Reading a nanobody interface with ferrous iron transport protein A

An aspartate, a negative charge set among leucine and isoleucine side chains, marks this site on ferrous iron transport protein A from Eubacteriales. The binder is a nanobody (VHH). All structures here are computed, and every effect on binding is an estimate that no experiment has tested.

Target sequence: MEHKKSLAFLPVGEKAKVLSVENSGDMKRRLQDLGVIKGTDISCILDSISGDIKVYLIRGAYIAIRKSDAELIFLK

Starting nanobody: EVQLVESGGGLVQAGESLRLSCAASGSLSMYWQFGWYRQPPGKQREGVAAITRYGITQYAESVKGRFAISKANAKNTVYLQMNSLRPEDTAVYYCKVKRDDLDYWGQGTQVTVSS

Folding the sequences together gives this model.
């Protein structure tokens, strides 16, 4: 059974819906406060030139998320 | 396979301009993001500029206001316009493209800025 579609691998210019947020502690709370919860639409806007962060559009806001954190946000 | 050919490098005096080109194989619509990186003598490679296929740009602080990245989809080419060049801009400049989450690099073109 395939479940490996994380936000970190959402290509620039594509959108998806959140399936689950498996981050823990303060990171999970911060993501929930930004609206990153099951069913939320997220679009990937750019990959940073530093290589460690991607920028997403979430509920009308541009949100930078580290790739390591985005790996724990799973998509439908 | 992805093929990238950089051109436009050379020797120039401080204050002058150069335009780098990166010709990519296939259509630019195959790639999500395009970038220019540089490796100064004796230093690590660093990011200079990037543009998404939808036109959103990023720049390193050291080049903002002097460099401009652009693309011409009809020519399958990405450009870096470099104005007001300084000796510290001397480096090998590399084109990079992103397809899915994979990076592809060109061979590099030398830019040398003399005082």
């Amino acid at each position: 059974m395939e479940h490996k579609k994380s936000l970190a691998f959402l290509p620039v210019g594509e959108k998806a819906k959140v399936l689950s947020v498996e981050n823990s502690g303060d990171m999970k709370r911060r993501l929930q406060d930004l609206g990153v919860i099951k069913g939320t639409d997220i679009s990937c806007i750019l990959d940073s030139i530093s290589g460690d962060i991607k920028v997403y559009l979430i509920r009308g806001a541009y949100i930078a998320i580290r790739k390591s954190d985005a790996e724990l946000i799973f998509l439908k | 396979e992805v093929q990238l050919v950089e051109s436009g490098g050379g020797l120039v005096q401080a204050g002058e301009s150069l335009r780098l080109s990166c010709a990519a194989s296939g259509s630019l619509s195959m790639y999500w993001q395009f970038g220019w990186y540089r490796q100064p003598p004796g230093k690590q490679r660093e990011g200079v500029a990037a543009i998404t296929r939808y036109g959103i740009t990023q720049y390193a602080e050291s080049v903002k206001g002097r460099f401009a990245i652009s693309k011409a989809n009809a020519k399958n080419t990405v450009y870096l316009q470099m104005n007001s060049l300084r000796p510290e801009d001397t480096a090998v400049y590399y084109c990079k493209v992103k397809r899915d989450d994979l990076d592809y690099w060109g061979q590099g073109t030398q830019v040398t800025v003399s005082s």

Numbering is sequential along each chain, without an antibody scheme. Initially, that aspartate, target D47, takes a backbone hydrogen bond from binder Q33 and forms a salt bridge with binder K98. Every swap is made in the binder and judged against the reference, the best design so far.

1. Problem: What does Q to D at position 58, in CDR2, do? Solution: It ranks better and becomes the reference. Glutamine hydrogen-bonds to the backbone of target D47 and I49 and packs against S48 and I49. Aspartate loses only the D47 bond and adds target L46, while binder Y37 gains target I49. The shorter side chain may let this loop settle closer.

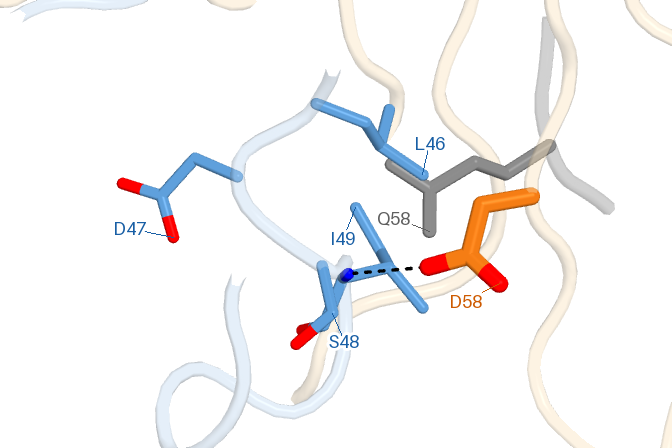
Q to D at position 58, with the old side chain gray, the new one orange, and target L46, D47, S48 and I49 blue. Dashes in these pictures mark polar contacts in a single prediction; the text goes by what most predictions agree on, which may be fewer bonds.

2. Problem: How does Q to E at position 33, in CDR1, fare? Solution: It ranks far worse. Glutamine rests against target D47 and hydrogen-bonds to its backbone, but the variant cannot be placed reliably. Glutamate lacks the amide's hydrogen-bond donor and probably also repels the aspartate.

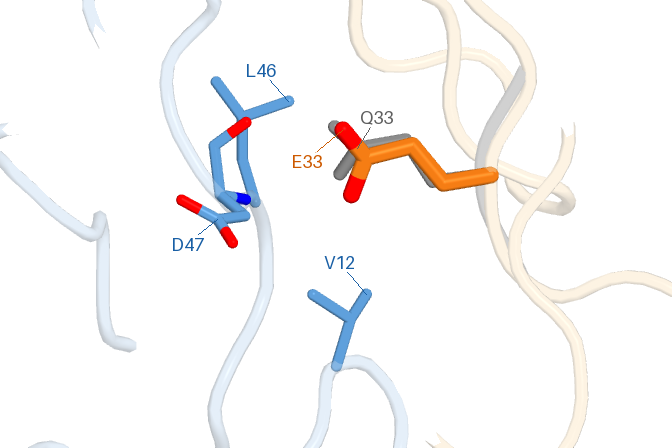
Q to E at position 33, overlaid on the reference pose, with target V12, L46 and D47.

3. Problem: What follows from Y to P at position 59, in CDR2? Solution: The swap is predicted to be neutral and is not kept. Both residues only graze target I49, and a new contact between binder A50 and I49 brings no evident benefit.

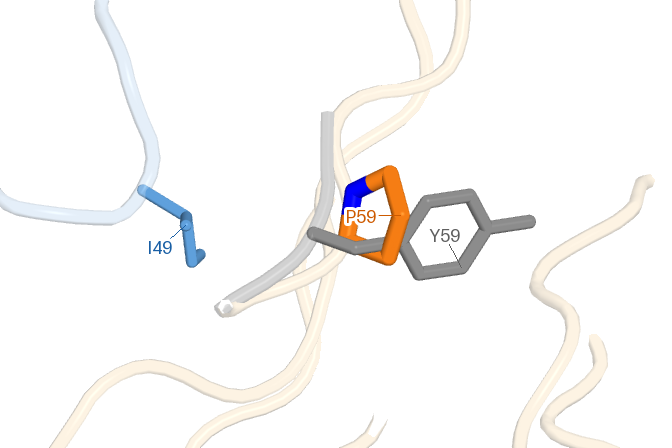
Y to P at position 59, beside target I49.

4. Problem: What about A to L at position 50, in CDR2? Solution: This is a poorer predicted binder. Alanine lightly touches target L46 and I49. Leucine packs against target S48 and I49, but binder D58 loses target L46, suggesting that the added bulk displaces a neighbor.

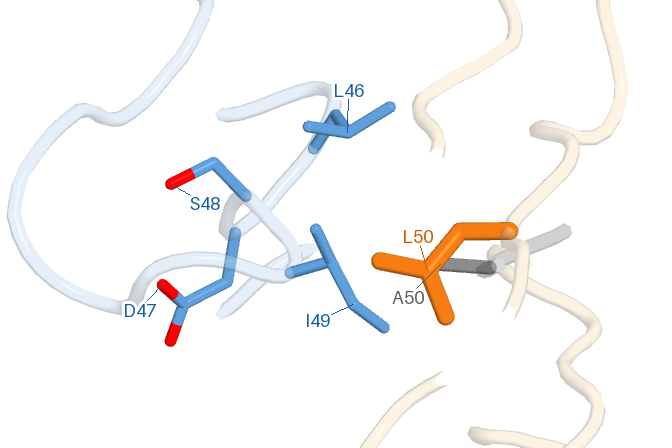
A to L at position 50, with target L46 through I49.

5. Problem: How do W to E at position 32 and Q to E at position 33 fare together? Solution: The pair ranks far worse. In the reference, these CDR1 residues meet target V12, G13 and D47; the variant has no dependable binding geometry. E33 alone is already very damaging, so the effect of E32 is unknown.

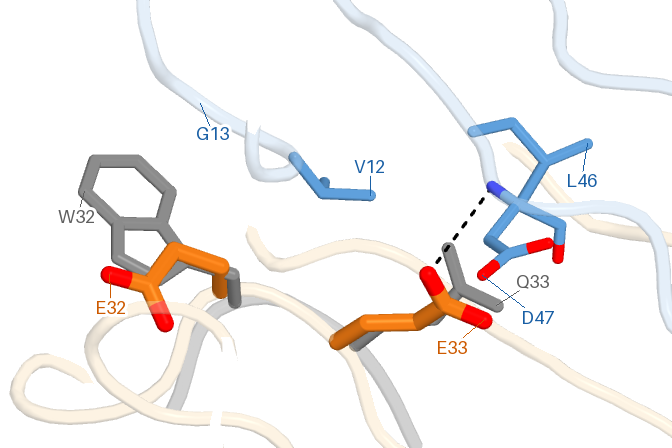
W to E at position 32 and Q to E at position 33, with target V12, G13, L46 and D47.

6. Problem: What does I to F at position 56, in CDR2, change? Solution: It ranks about the same, so I56 stays. Phenylalanine turns glancing contacts with target I45 and Y62 into fuller packing, while binder Y37 loses target I49. Gain and loss may cancel.

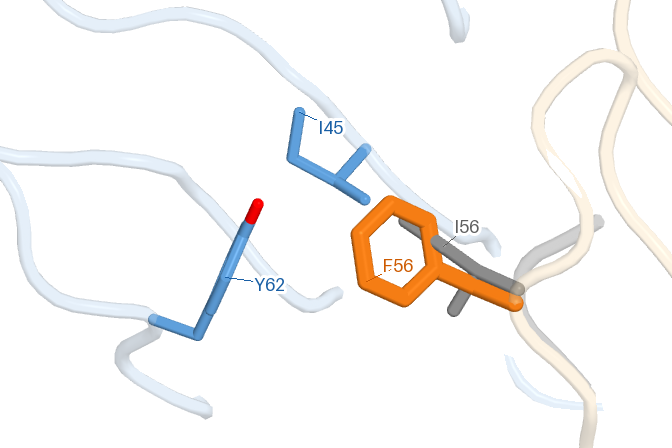
I to F at position 56, with target I45 and Y62.

7. Problem: What happens with Q to N at position 33? Solution: The swap is predicted to be strongly deleterious, and the binder's placement becomes uncertain. Asparagine keeps the amide but is one carbon shorter, perhaps too short to reach the backbone of target D47. Charge alone therefore cannot explain this position's sensitivity.

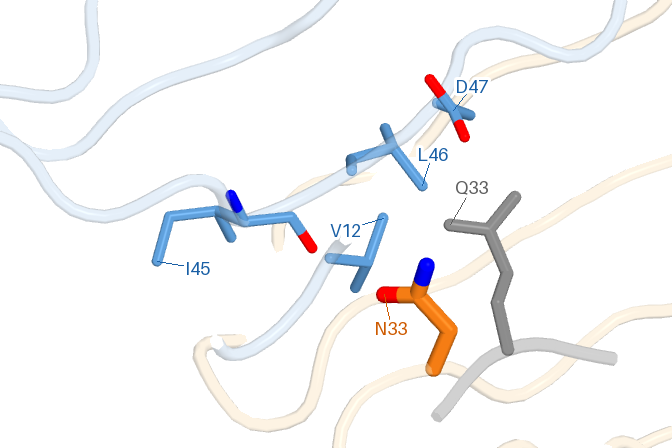
Q to N at position 33, with target V12, I45, L46 and D47.

8. Problem: What comes of T to S at position 52 with Y to L at position 59, both in CDR2? Solution: The modelled interaction gets stronger, and both enter the reference. S52 keeps threonine's contact with target L46 and adds I45, while position 59 still only brushes target I49. Binder Q33 gains L46, although binder Y37 and D58 lose packing against I49, and D58 also against L46. This trial alone cannot divide the credit.

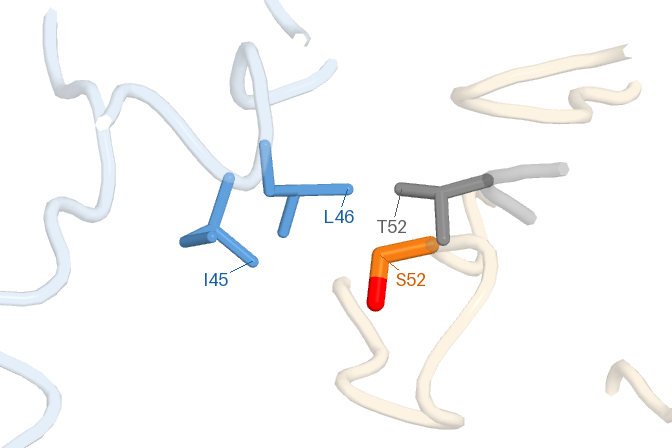
T to S at position 52, with target I45 and L46.

9. Problem: What does S to T at position 52 do, with L59 retained? Solution: It ranks worse, so serine stays and earns credit of its own. Threonine holds target L46 but loses I45, even as binder Y37 and D58 recover their packing. Its extra methyl group may hinder a close approach to the strand.

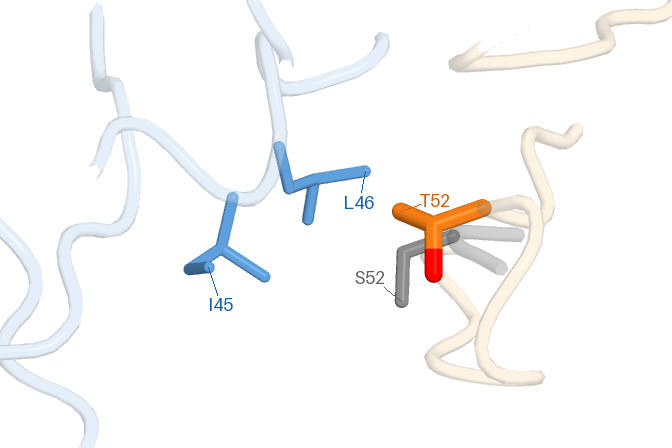
S to T at position 52, with target I45 and L46.

10. Problem: How does I to N at position 51, in CDR2, fare? Solution: The modelled interaction gets weaker. Either residue scarcely reaches target L46, and binder I56 and D58 actually gain packing, so the contacts do not explain the result. Isoleucine may support the nanobody's own core.

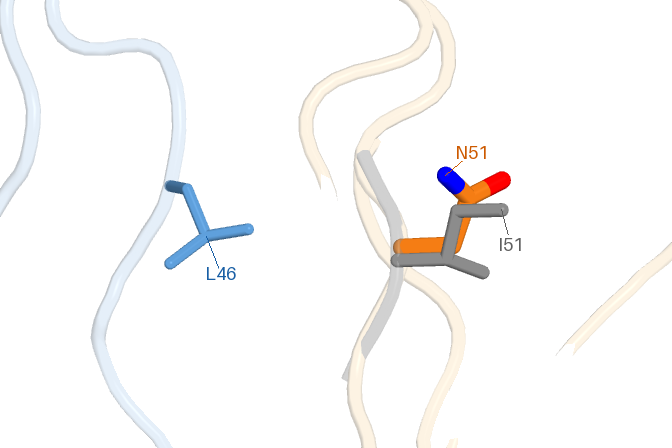
I to N at position 51, beside target L46.

11. Problem: What about I to G at position 56 with D to Q at position 58? Solution: The result is a far poorer predicted binder, with no trustworthy pose. In the reference, I56 lies against target Y62, while D58 contacts target S48 and bonds to the I49 backbone. Glycine removes a hydrophobic side chain and glutamine reverses an earlier gain; either or both could be responsible.

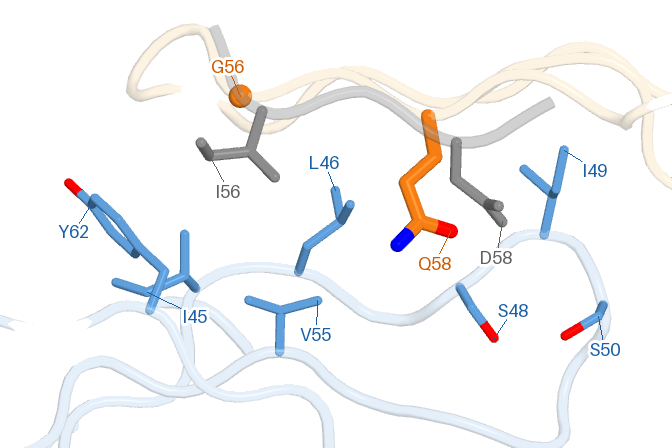
I to G at position 56 and D to Q at position 58, with target residues including S48, I49 and Y62.

12. Problem: What follows from A to Y at position 50? Solution: It ranks far worse. Alanine sits just within reach of target L46, D47 and I49, whereas tyrosine yields no convincing complex. Together with leucine's result, this suggests that room here is limited.

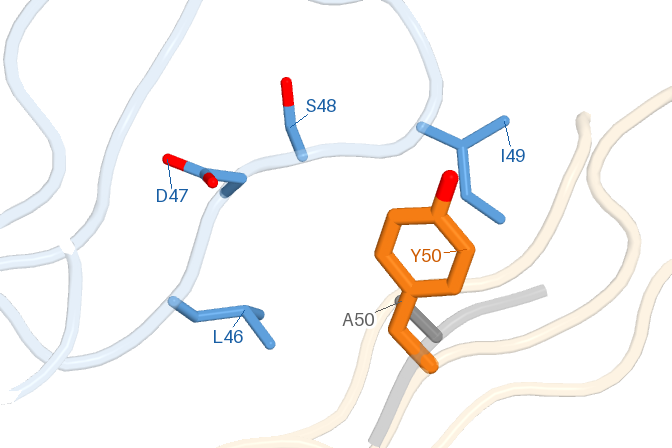
A to Y at position 50, with target L46 through I49.

13. Problem: What does Q to F at position 33 do? Solution: It is predicted to be strongly deleterious. Glutamine packs against target L46 and D47 and bonds to the D47 backbone; the variant finds no reliable placement. Phenylalanine cannot make that bond, and the swaps here together suggest a need for both glutamine's amide and its length.

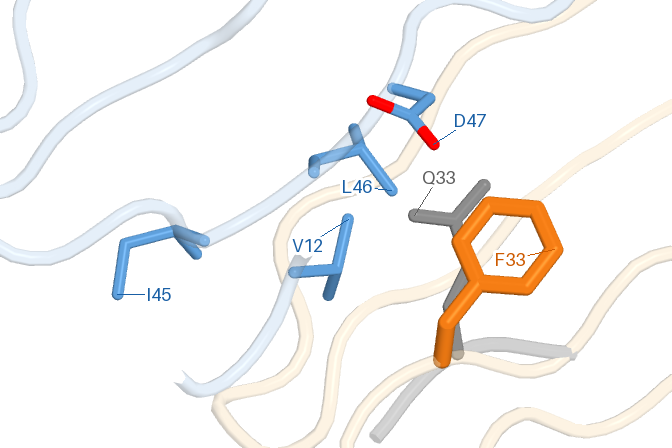
Q to F at position 33, with target V12, I45, L46 and D47.

14. Problem: How does W to I at position 32 fare? Solution: It ranks worse. Tryptophan covers target V12 and G13, but isoleucine meets only V12. Binder S52 also loses target L46, and binder K98 its salt bridge to target D47, so the cost may be spread across the interface.

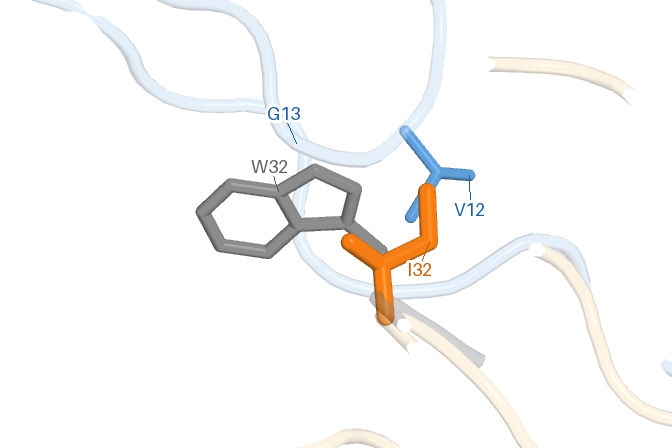
W to I at position 32, with target V12 and G13.

15. Problem: What happens with Y to S at position 54, in CDR2? Solution: The swap is predicted to be beneficial and joins the reference. Tyrosine skims target Y62, and serine skims both I45 and Y62. Such faint contacts leave the gain unexplained.

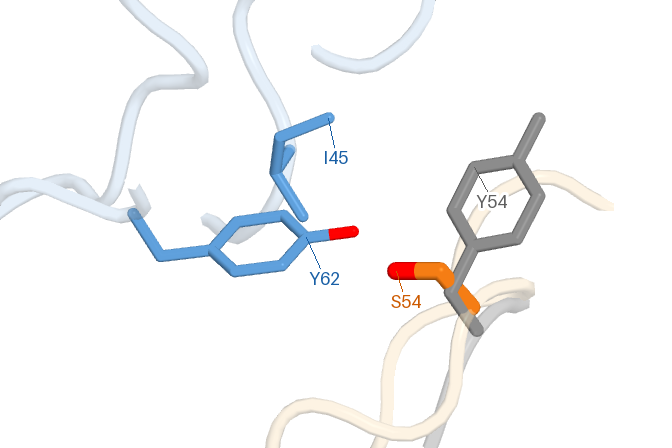
Y to S at position 54, with target I45 and Y62.

16. Problem: How does W to T at position 32 fare? Solution: It gives a better predicted binder and is kept. Threonine packs against target V12 and G13, as tryptophan does, whereas isoleucine misses G13. A large ring thus seems unnecessary, though the contacts do not show why threonine ranks above it.

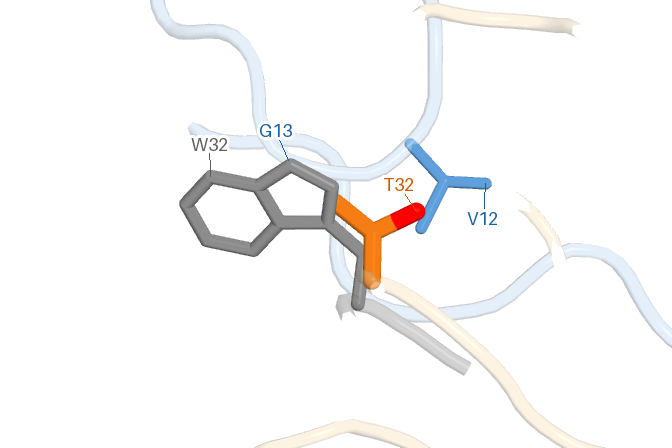
W to T at position 32, with target V12 and G13.

The best design carries T32, S52, S54, D58 and L59. It ranks far better than the start, and its interface is predicted with confidence.

Final nanobody: EVQLVESGGGLVQAGESLRLSCAASGSLSMYTQFGWYRQPPGKQREGVAAISRSGITDLAESVKGRFAISKANAKNTVYLQMNSLRPEDTAVYYCKVKRDDLDYWGQGTQVTVSS

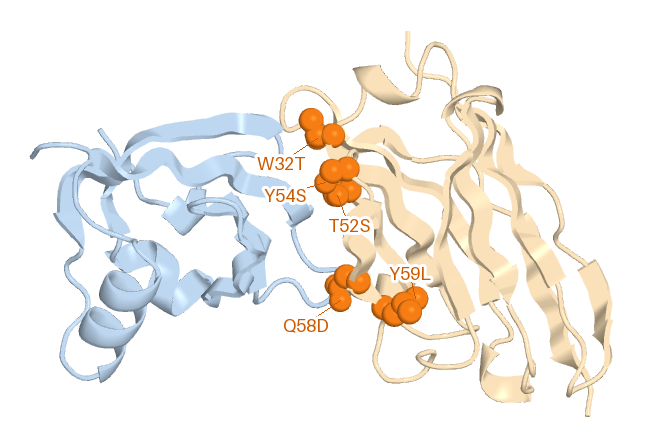
The final complex, with the target pale blue, the binder pale orange, and side chains that differ from the start as orange spheres.

The predictions favor a binder that fits closely along target I45 through I49 and hydrogen-bonds to its backbone. Binder Q33 supplies the bond to D47, and binder D58 the bond to I49. Around them, the preferred binder residues are a small serine at 52 against target I45 and L46, threonine at 32 against target V12 and G13, and a hydrophobic side chain at 56 against target I45 and Y62. Serine is also favored over tyrosine at 54. In CDR3, K98 and D101 end up packing against target V12 and P11, without their initial salt bridges.

The models argue against replacing binder Q33, even with a close relative, and against bulk at 50, asparagine at 51, threonine at 52 or isoleucine at 32. Extra packing alone is no assurance of stronger predicted binding: every retained swap makes a side chain smaller.